# Varying a nanobody against a bacterial N-acetyltransferase

The starting design is a 120-residue nanobody that sits against a bacterial protein N-acetyltransferase of the RimJ/RimL family, using all three CDR loops and part of its framework. Every structure and binding effect described here comes from computational prediction, not a laboratory test.

Target sequence: MIEQNKFVQSLEKDFTTAVPISDGVVTIRLMSDIDADAYAAGADDALVKRFAHLPLEKYTPQVVRNMIRGVIADRLRDRTLAVLTIADASSDSFLGSLVIFDIKKEDAEIGYWVAPTHRGHGVSGRALILSIEIARILGLKKLRARTVRENPASEKSLLKAGFSWVSEAQLEETPSGKIEMSICYCVEL

Starting nanobody: DVQLVESGGGLVQAGGSLRLSCAASGFISNVLEDYWGRQAPGKGREWVSFILAWGGAKAYASSVKGRFTISRDNAKNTLYLQMNNLKPEDTALYYCAKLRLRDEDPVYSWGQGTQVTVSS

The predicted pose of the binder on its target:
């Protein structure tokens, strides 16, 4: 029988103290089963596969539901990872995902992707700005983000949201096994 | 299916170091998390450290943070645990695990474990 042990909880506050949060156009909230179809469809997109570095090569709605009920719920509980929904504030429909990961005492990294049908409408910039407010509520002092040279839209969104260039990162193997040069950004809170 | 084999355990004096390895073979895909766990004599199993698939983020149990480092070499399908400043209470059977999808269902694959004994 495996006993759950206590991991170091770098965050003093539960993620639910910071979400849902909205700017009137988008809402960042916990994922739920209603997101499964849209998440799976968005994750199938070639640009999402190329740039979002999702852990699986293929998603089905059932896989997403299993992740929400399993690993995503577990990591929310132990405060080591938040996989969140970017939703339309009016309809609550799925627009994309925001992930808070690599959480340390004073900083964390974020990643995000916007579903292909919702790109070009400022969703990523709004989500990034809301992520900064989430981080403040959680007591973090810095957010980190990474992108690649081949994704200038991500760099533009990060800069517009107030992130600053930090460095060229090292060559890193992605979860899919590709070797890419990442570029690091951060924002002090 | 996936087979996991740990190595690198042994007897070490308090304050010493060991590096554990977990070699994976077979069909290794759809991995969500990699784990190191341990079971001390007369106690239940506990998770020591894990690597998340999301950006390779790492987490540690409070009892080992600052002393242990988890790492992964994807080219060799090998998971590592560097253990520094070992204490007698770190004495345990250490095992690795992977959470992965089989079809659409999350399942764990487990190694047999390697013994670590820390003498005072």
């Amino acid at each position: 029988m495996i006993e759950q042990n206590k991991f170091v909880q770098s965050l003093e506050k539960d993620f639910t103290t910071a979400v849902p949060i909205s700017d009137g156009v988008v809402t960042i909230r916990l994922m739920s089963d209603i997101d499964a179809d849209a998440y799976a469809a968005g994750a199938d997109d070639a640009l999402v596969k190329r740039f979002a570095h999702l852990p699986l090569e293929k998603y089905t709605p059932q896989v997403v539901r299993n992740m929400i009920r399993g690993v995503i719920a577990d990591r929310l509980r132990d405060r080591t990872l938040a996989v969140l929904t970017i939703a339309d504030a009016s309809s609550d429909s799925f627009l994309g995902s925001l992930v808070i990961f690599d959480i340390k005492k004073e900083d964390a990294e974020i990643g995000y992707w916007v579903a292909p049908t919702h790109r070009g409408h400022g969703v990523s910039g709004r989500a990034l700005i809301l992520s900064i407010e989430i981080a403040r509520i959680l007591g973090l002092k810095k957010l980190r983000a990474r992108t690649v040279r081949e994704n200038p839209a991500s760099e533009k969104s990060l800069l517009k949201a107030g992130f600053s260039w930090v460095s060229e990162a090292q060559l890193e193997e992605t979860p899919s096994g590709k070797i890419e040069m990442s570029i690091c950004y951060c924002v002090e809170l | 299916d996936v087979q996991l084999v740990e190595s690198g355990g042994g007897l070490v004096q308090a304050g010493g170091s060991l590096r554990l390895s977990c070699a994976a073979s077979g069909f290794i895909s759809n991995v969500l998390e990699d784990y190191w766990g341990r079971q001390a004599p007369g106690k239940g199993r506990e998770w020591v450290s894990f690597i998340l698939a999301w950006g390779g983020a790492k987490a540690y149990a409070s009892s080992v943070k600052g002393r242990f480092t988890i790492s992964r070499d994807n080219a060799k399908n090998t998971l590592y645990l560097q253990m520094n400043n070992l204490k007698p209470e770190d004495t345990a059977l250490y095992y690795c695990a992977k959470l992965r999808l089989r079809d659409e269902d999350p399942v764990y694959s487990w190694g047999q474990g390697t013994q670590v004994t820390v003498s005072s």

Numbering runs sequentially along each chain and follows no antibody scheme.

In CDR1, Leu32 rests on the target's Pro55 and Leu56, while Glu33 pairs with its Arg75. CDR2 sets Phe50, Leu52 and Trp54 against a largely hydrophobic surface, and CDR3 meets the target helix bearing Val63 and Asn66. Framework residues, including Trp47 and Tyr60, lie along the target's N-terminal loop.

Each design below is made from the baseline, the best design up to that point, and compared with it.

## Phe50→Ser

Phe50 in CDR2 lies against the target's Phe7, Arg75 and Thr80. Were the binder to carry serine here, how would it fare against the baseline?

Result: Likely worse. Ser50 only grazes the target's Lys6, and other binder residues lose contact with its Ile2 and Val71. A small polar side chain probably cannot replace the ring's broad packing surface. Phe50 stays.

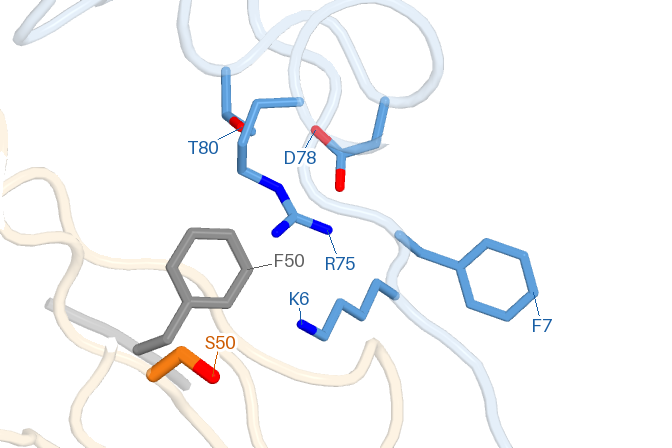
Phe50→Ser, with the old side chain in gray, the new one in orange, and target residues including Phe7, Arg75 and Thr80 in blue. Dashes in these pictures mark polar contacts in a single prediction; the text goes by what most predictions agree on, which may be fewer bonds.

## Trp54→Leu

Trp54 in CDR2 nestles among the target's Pro55, Met67, Leu81, Val83 and Val99. Will the target be bound less tightly with leucine in its place?

Result: Yes, far less tightly, according to the prediction. The model finds no reliable placement for this binder. Leucine is hydrophobic too, but presumably too small to span the patch that tryptophan covers. The change is dropped.

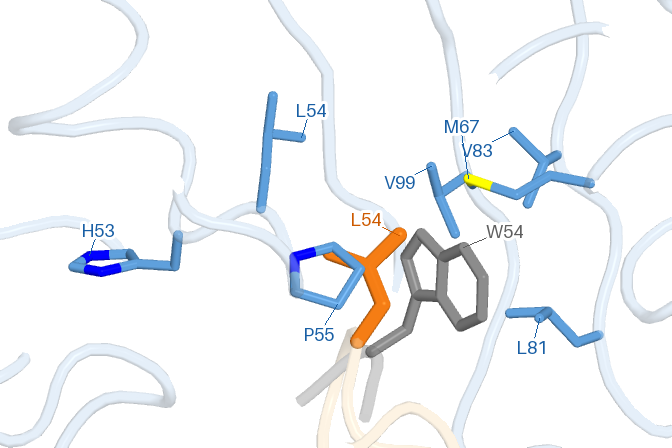
Trp54→Leu laid onto the baseline pose, near target residues Pro55, Met67, Leu81, Val83 and Val99.

## Phe50→Glu

This design puts an acid in place of the CDR2 ring that touches the target's Phe7, Arg75 and Thr80. Is it expected to keep, gain or lose binding?

Result: Likely to lose binding. Glu50 forms a salt bridge with the target's Lys6, and Trp54 reaches its Ile72, but framework contacts with its Ile2 and Asn5 fall away. As with serine, the missing ring seems to be the cost, so Phe50 remains.

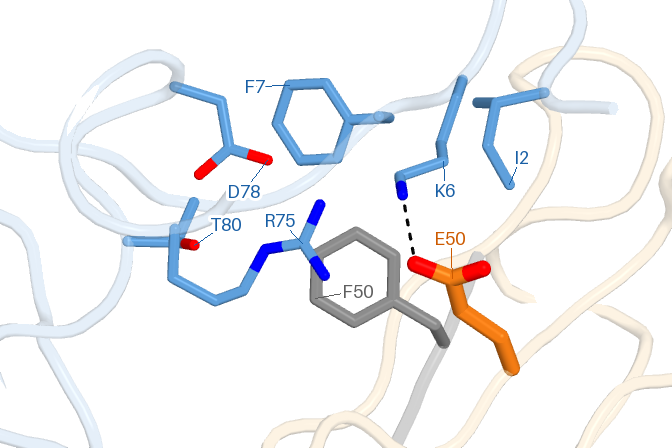
Phe50→Glu beside target residues Lys6, Phe7, Arg75 and Thr80.

## Glu104→Met

Glu104 in CDR3 hydrogen-bonds to the target's Thr60, leans on its Gln62 and Val63, and makes a backbone hydrogen bond to its Asn66. How would a binder with methionine here compare with the baseline?

Result: Likely far worse. No dependable pose emerges. Methionine has similar reach but no carboxylate, which suggests that the polar tip matters. Glu104 is retained.

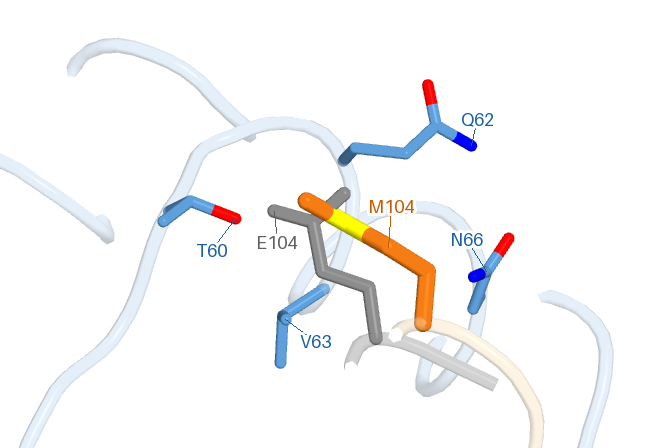
Glu104→Met with target residues Thr60, Gln62, Val63 and Asn66.

## Asn30→Arg

Asn30 in CDR1 sits against the target's Leu56. Will arginine here loosen the binder's hold?

Result: Yes, predicted binding is much weaker, and the change is set aside. The pose is too uncertain for contacts to explain why, though a long, charged side chain may fit poorly beside that leucine.

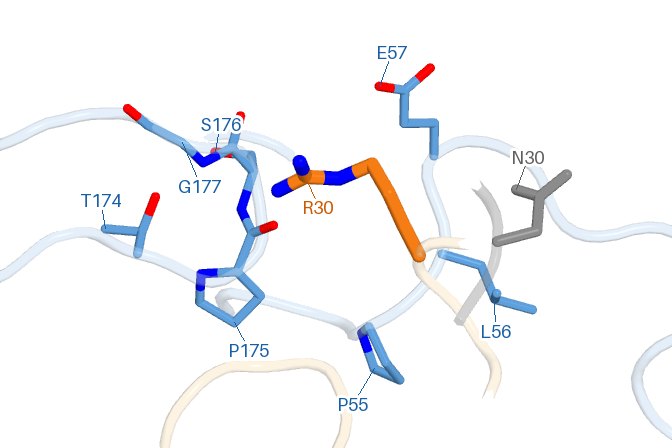
Asn30→Arg laid onto the baseline pose, near target residues Pro55, Leu56, Glu57 and Pro175.

## Glu33→Lys

Glu33 in CDR1 touches Val71 and forms a salt bridge with Arg75, both on a target helix. Should we expect the lysine variant to keep, gain or lose binding?

Result: Likely to lose a great deal. The model cannot settle on how the binder sits. Reversing the charge plausibly turns attraction to the target's Arg75 into repulsion. Glu33 stays.

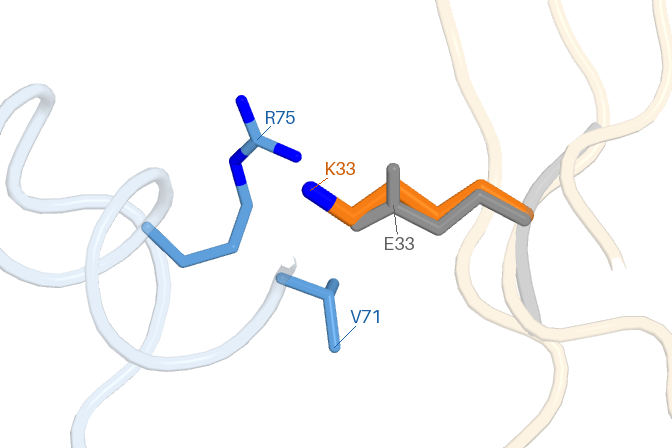
Glu33→Lys laid onto the baseline pose, beside target residues Val71 and Arg75.

## Gly55→Arg

The binder's Gly55, in CDR2, only brushes the target's Phe101 and Arg146. Were it an arginine, how would the design fare?

Result: Likely far worse than the baseline, with no trustworthy pose. Arginine may crowd the site, repel the target's Arg146 or strain a loop shape that glycine allows, and this design cannot separate those possibilities. Glycine is kept.

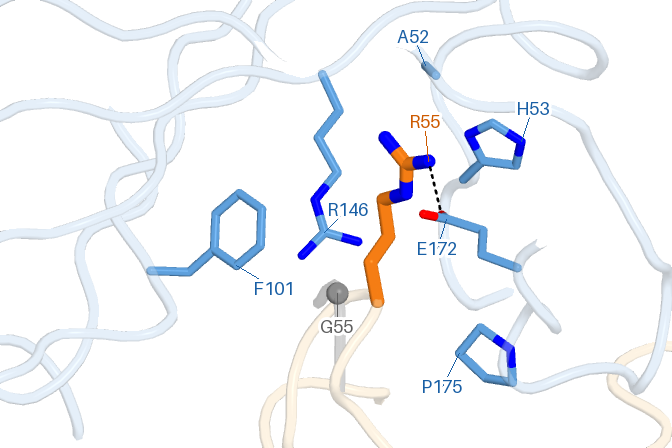
Gly55→Arg with target residues including Phe101, Arg146 and Glu172.

## Glu33→Asp

Aspartate offers the same charge on a shorter side chain at the CDR1 position facing the target's Val71 and Arg75. Will the target be held less tightly?

Result: Yes, less tightly in the model. Asp33 still pairs with the target's Arg75 and adds a hydrogen bond to its Gln4, but the Val71 contact is gone and the binder sits differently. Length appears to matter alongside charge, so glutamate remains.

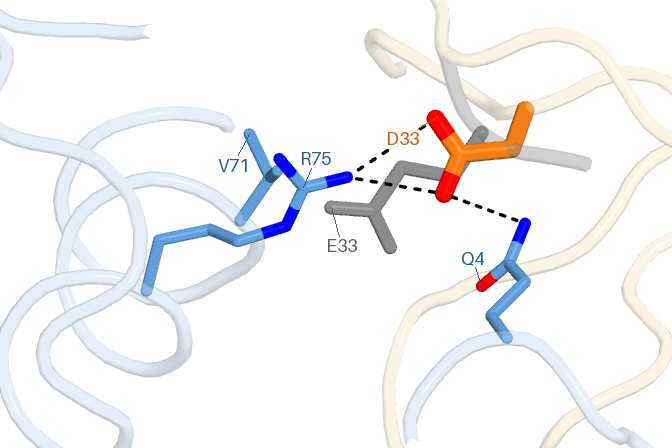
Glu33→Asp with target residues Gln4, Val71 and Arg75.

## Leu32→Phe

Leu32 in CDR1 rests on Pro55 and Leu56 in a target loop. With phenylalanine here, is binding expected to hold, rise or fall?

Result: Likely to fall sharply. The prediction gives no clear binding arrangement. A larger, rigid ring may not fit where the branched leucine does, and the change is not carried forward.

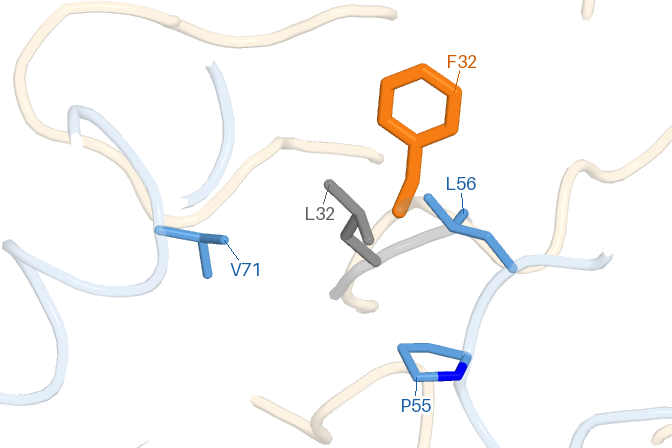
Leu32→Phe laid onto the baseline pose, near target residues Pro55, Leu56 and Val71.

## Leu101→Val

Leu101 in CDR3 contacts the target's Leu56 and Val63. If the binder carried the shorter valine, how would it compare with the baseline?

Result: Likely better. Val101 keeps the target's Leu56 but gives up its Val63, and Glu104 stops leaning on its Gln62. These losses do not explain the gain, although valine's branching near the backbone might steady the loop. Leu101→Val joins the baseline.

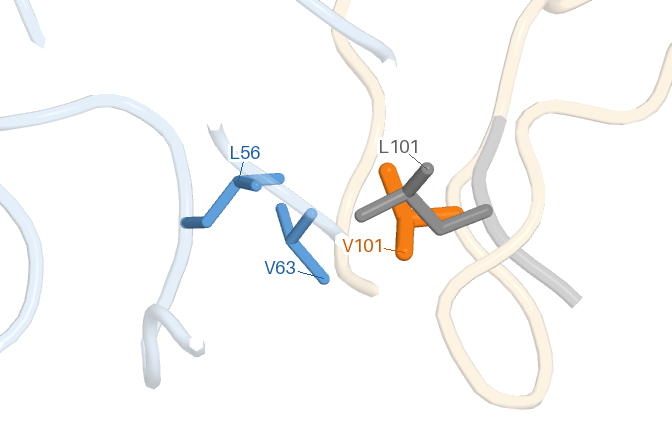
Leu101→Val beside target residues Leu56 and Val63.

## Glu33→Trp

On the Val101 baseline, tryptophan replaces the CDR1 glutamate that meets the target's Val71 and Arg75. Will binding be weaker?

Result: Yes, it is predicted to be far weaker, and the binder's position becomes uncertain. Tryptophan adds bulk and cannot form a salt bridge. Together with lysine and aspartate, this points to a need for both negative charge and glutamate's reach. Glu33 is retained.

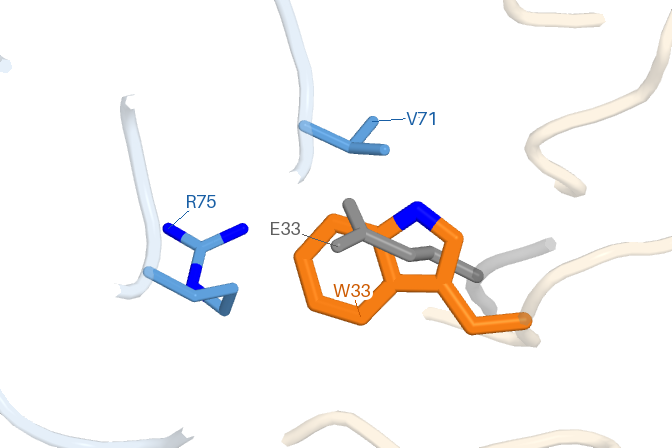
Glu33→Trp with target residues Val71 and Arg75.

## Glu104→Ile

In the current baseline, Glu104 in CDR3 lies against the target's Thr60 and Val63, with a hydrogen bond to Thr60 and a backbone one to Asn66. Is the isoleucine variant expected to keep, gain or lose binding?

Result: Likely to lose binding, by a wide margin. Ile104 keeps the backbone bond and touches the target's Gln62, while Val101 gains contact with its Val63 and Asp105 hydrogen-bonds to its Asn66. The Thr60 bond disappears, however, and the missing carboxylate is the probable cause, as with methionine. The baseline stands.

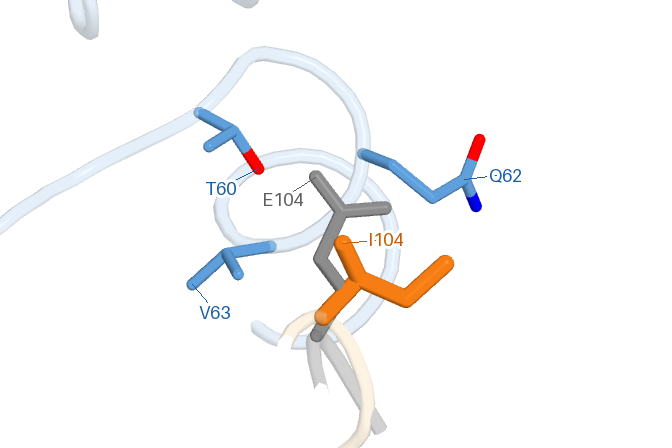
Glu104→Ile with target residues Thr60, Gln62 and Val63.

## Ala53→Met

Ala53 in CDR2 touches the target's Pro55. How would the binder fare with the much longer methionine there?

Result: Likely on par with the baseline. Met53 touches the same proline, and elsewhere the binder's Asp105 gains a salt bridge with the target's Arg69. The extra length apparently finds little more to grip. Alanine stays.

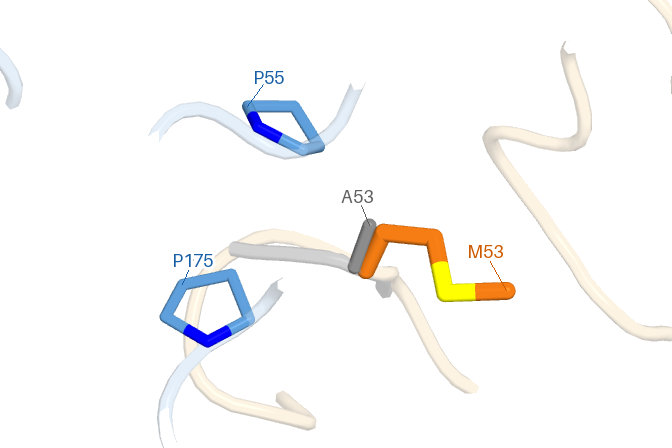
Ala53→Met near target residues Pro55 and Pro175.

## Leu52→Thr

Leu52 in CDR2 presses against the target's Arg75 and Leu81. Will the target be bound less tightly after a change to threonine?

Result: Yes, far less tightly, as modelled. Thr52 hardly reaches the target's Leu81 and no longer meets its Arg75, while Phe50 loses its Thr80 contact. Threonine is probably too short and polar to fill this space, and the change is discarded.

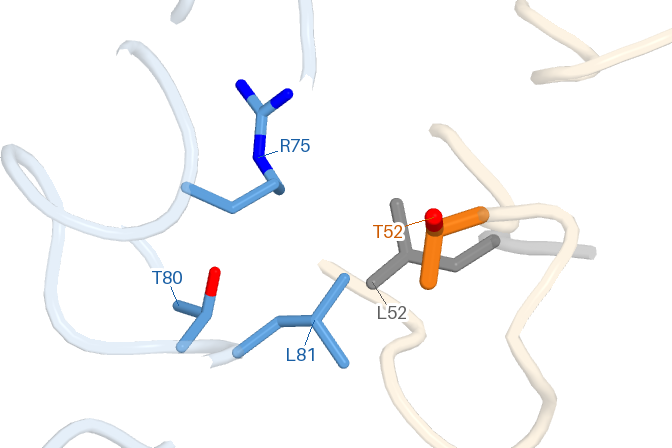
Leu52→Thr with target residues Arg75, Thr80 and Leu81.

## Val31→Met

Val31 in CDR1 makes only glancing contact with the target's Pro55. Would you expect methionine here to keep, gain or lose binding?

Result: Likely to gain binding. Met31 itself just skims the target's Pro55 and Leu56. Elsewhere, Glu46 hydrogen-bonds to the target's Asn5, Tyr60 adds a backbone hydrogen bond to its Gln9, Trp54 trades the target's Val71 for Ile72, and Phe50 loses the target's Thr80. The benefit may be indirect, perhaps a subtle shift in how the binder sits. Val31→Met is carried forward with Leu101→Val.

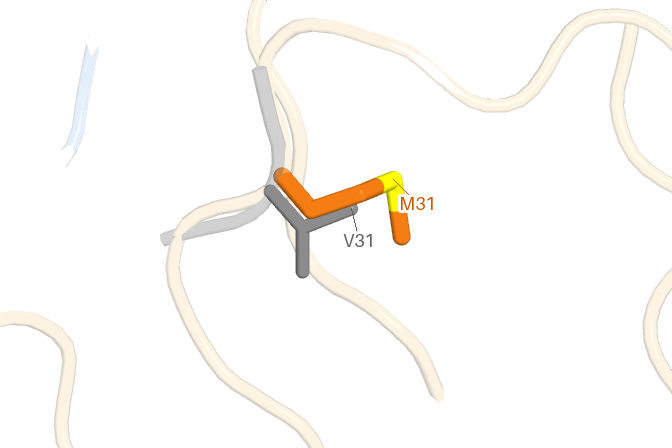
Val31→Met, with no target residue close enough to be drawn.

## Leu52→Met

With Met31 and Val101 in place, Leu52 in CDR2 still lies against the target's Arg75 and Leu81. Were it a methionine, how would the design compare with the baseline?

Result: Likely better. Met52 keeps both partners and also reaches the target's Thr80. Trp54 picks up the target's Val71 and Ala59 its Phe7, while Leu32 lets go of its Pro55. Considering threonine as well, this site seems to reward a long, nonpolar side chain. The change is kept.

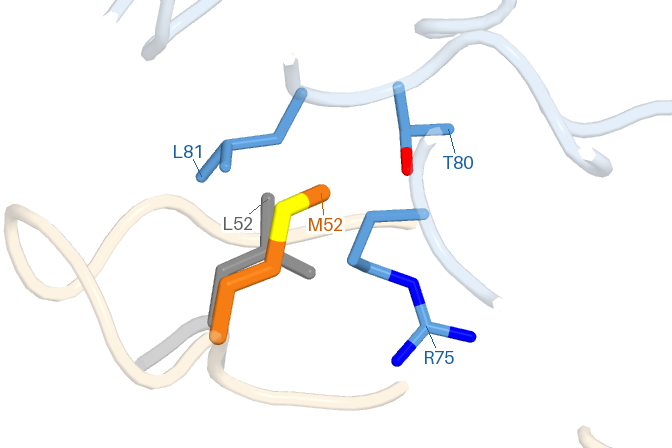
Leu52→Met with target residues Arg75, Thr80 and Leu81.

## Val31→Met + Leu52→Met + Leu101→Val

The best design in the series combines these three changes. It is predicted to bind far better than the start, and its interface is modelled with confidence.

Final nanobody: DVQLVESGGGLVQAGGSLRLSCAASGFISNMLEDYWGRQAPGKGREWVSFIMAWGGAKAYASSVKGRFTISRDNAKNTLYLQMNNLKPEDTALYYCAKLRVRDEDPVYSWGQGTQVTVSS

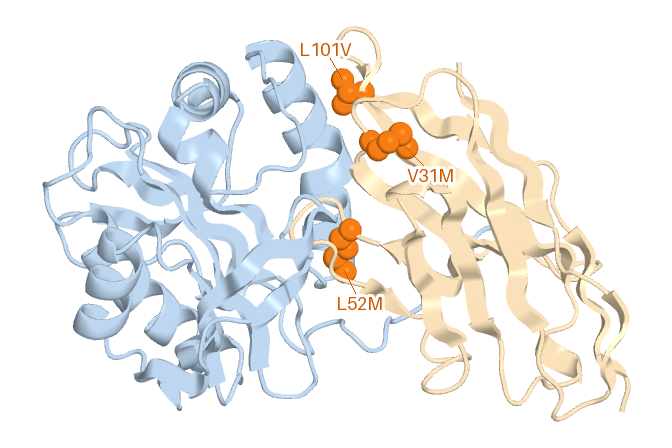
The whole final complex, with the target in pale blue, the binder in pale orange, and Met31, Met52 and Val101 as orange spheres.

## What this target wants from a binder

The predictions favor substantial hydrophobic side chains in CDR2. Trp54 covers the patch around the target's Met67, Leu81, Val83 and Val99, Phe50 lies against its Phe7 and Arg75, and Met52 spans its Arg75, Thr80 and Leu81. They also favor glutamate at binder positions 33 and 104, facing the target's Arg75 and Thr60 respectively. The framework's contacts with the target's N-terminal loop complete the interface, though no change tests them directly.

Around the target's Pro55 and Leu56, the preferred binder residues are Leu32, a compact Val101 and, for less obvious reasons, Met31. Position 53 accepts alanine or methionine.

On these predictions, avoid shrinking Trp54, putting serine or an acid at 50, placing a short polar residue at 52, or replacing either glutamate. Arginine at 30 or 55 and phenylalanine at 32 are also strongly disfavored. New contacts elsewhere are no guarantee of stronger predicted binding when a change gives up a well-matched interaction.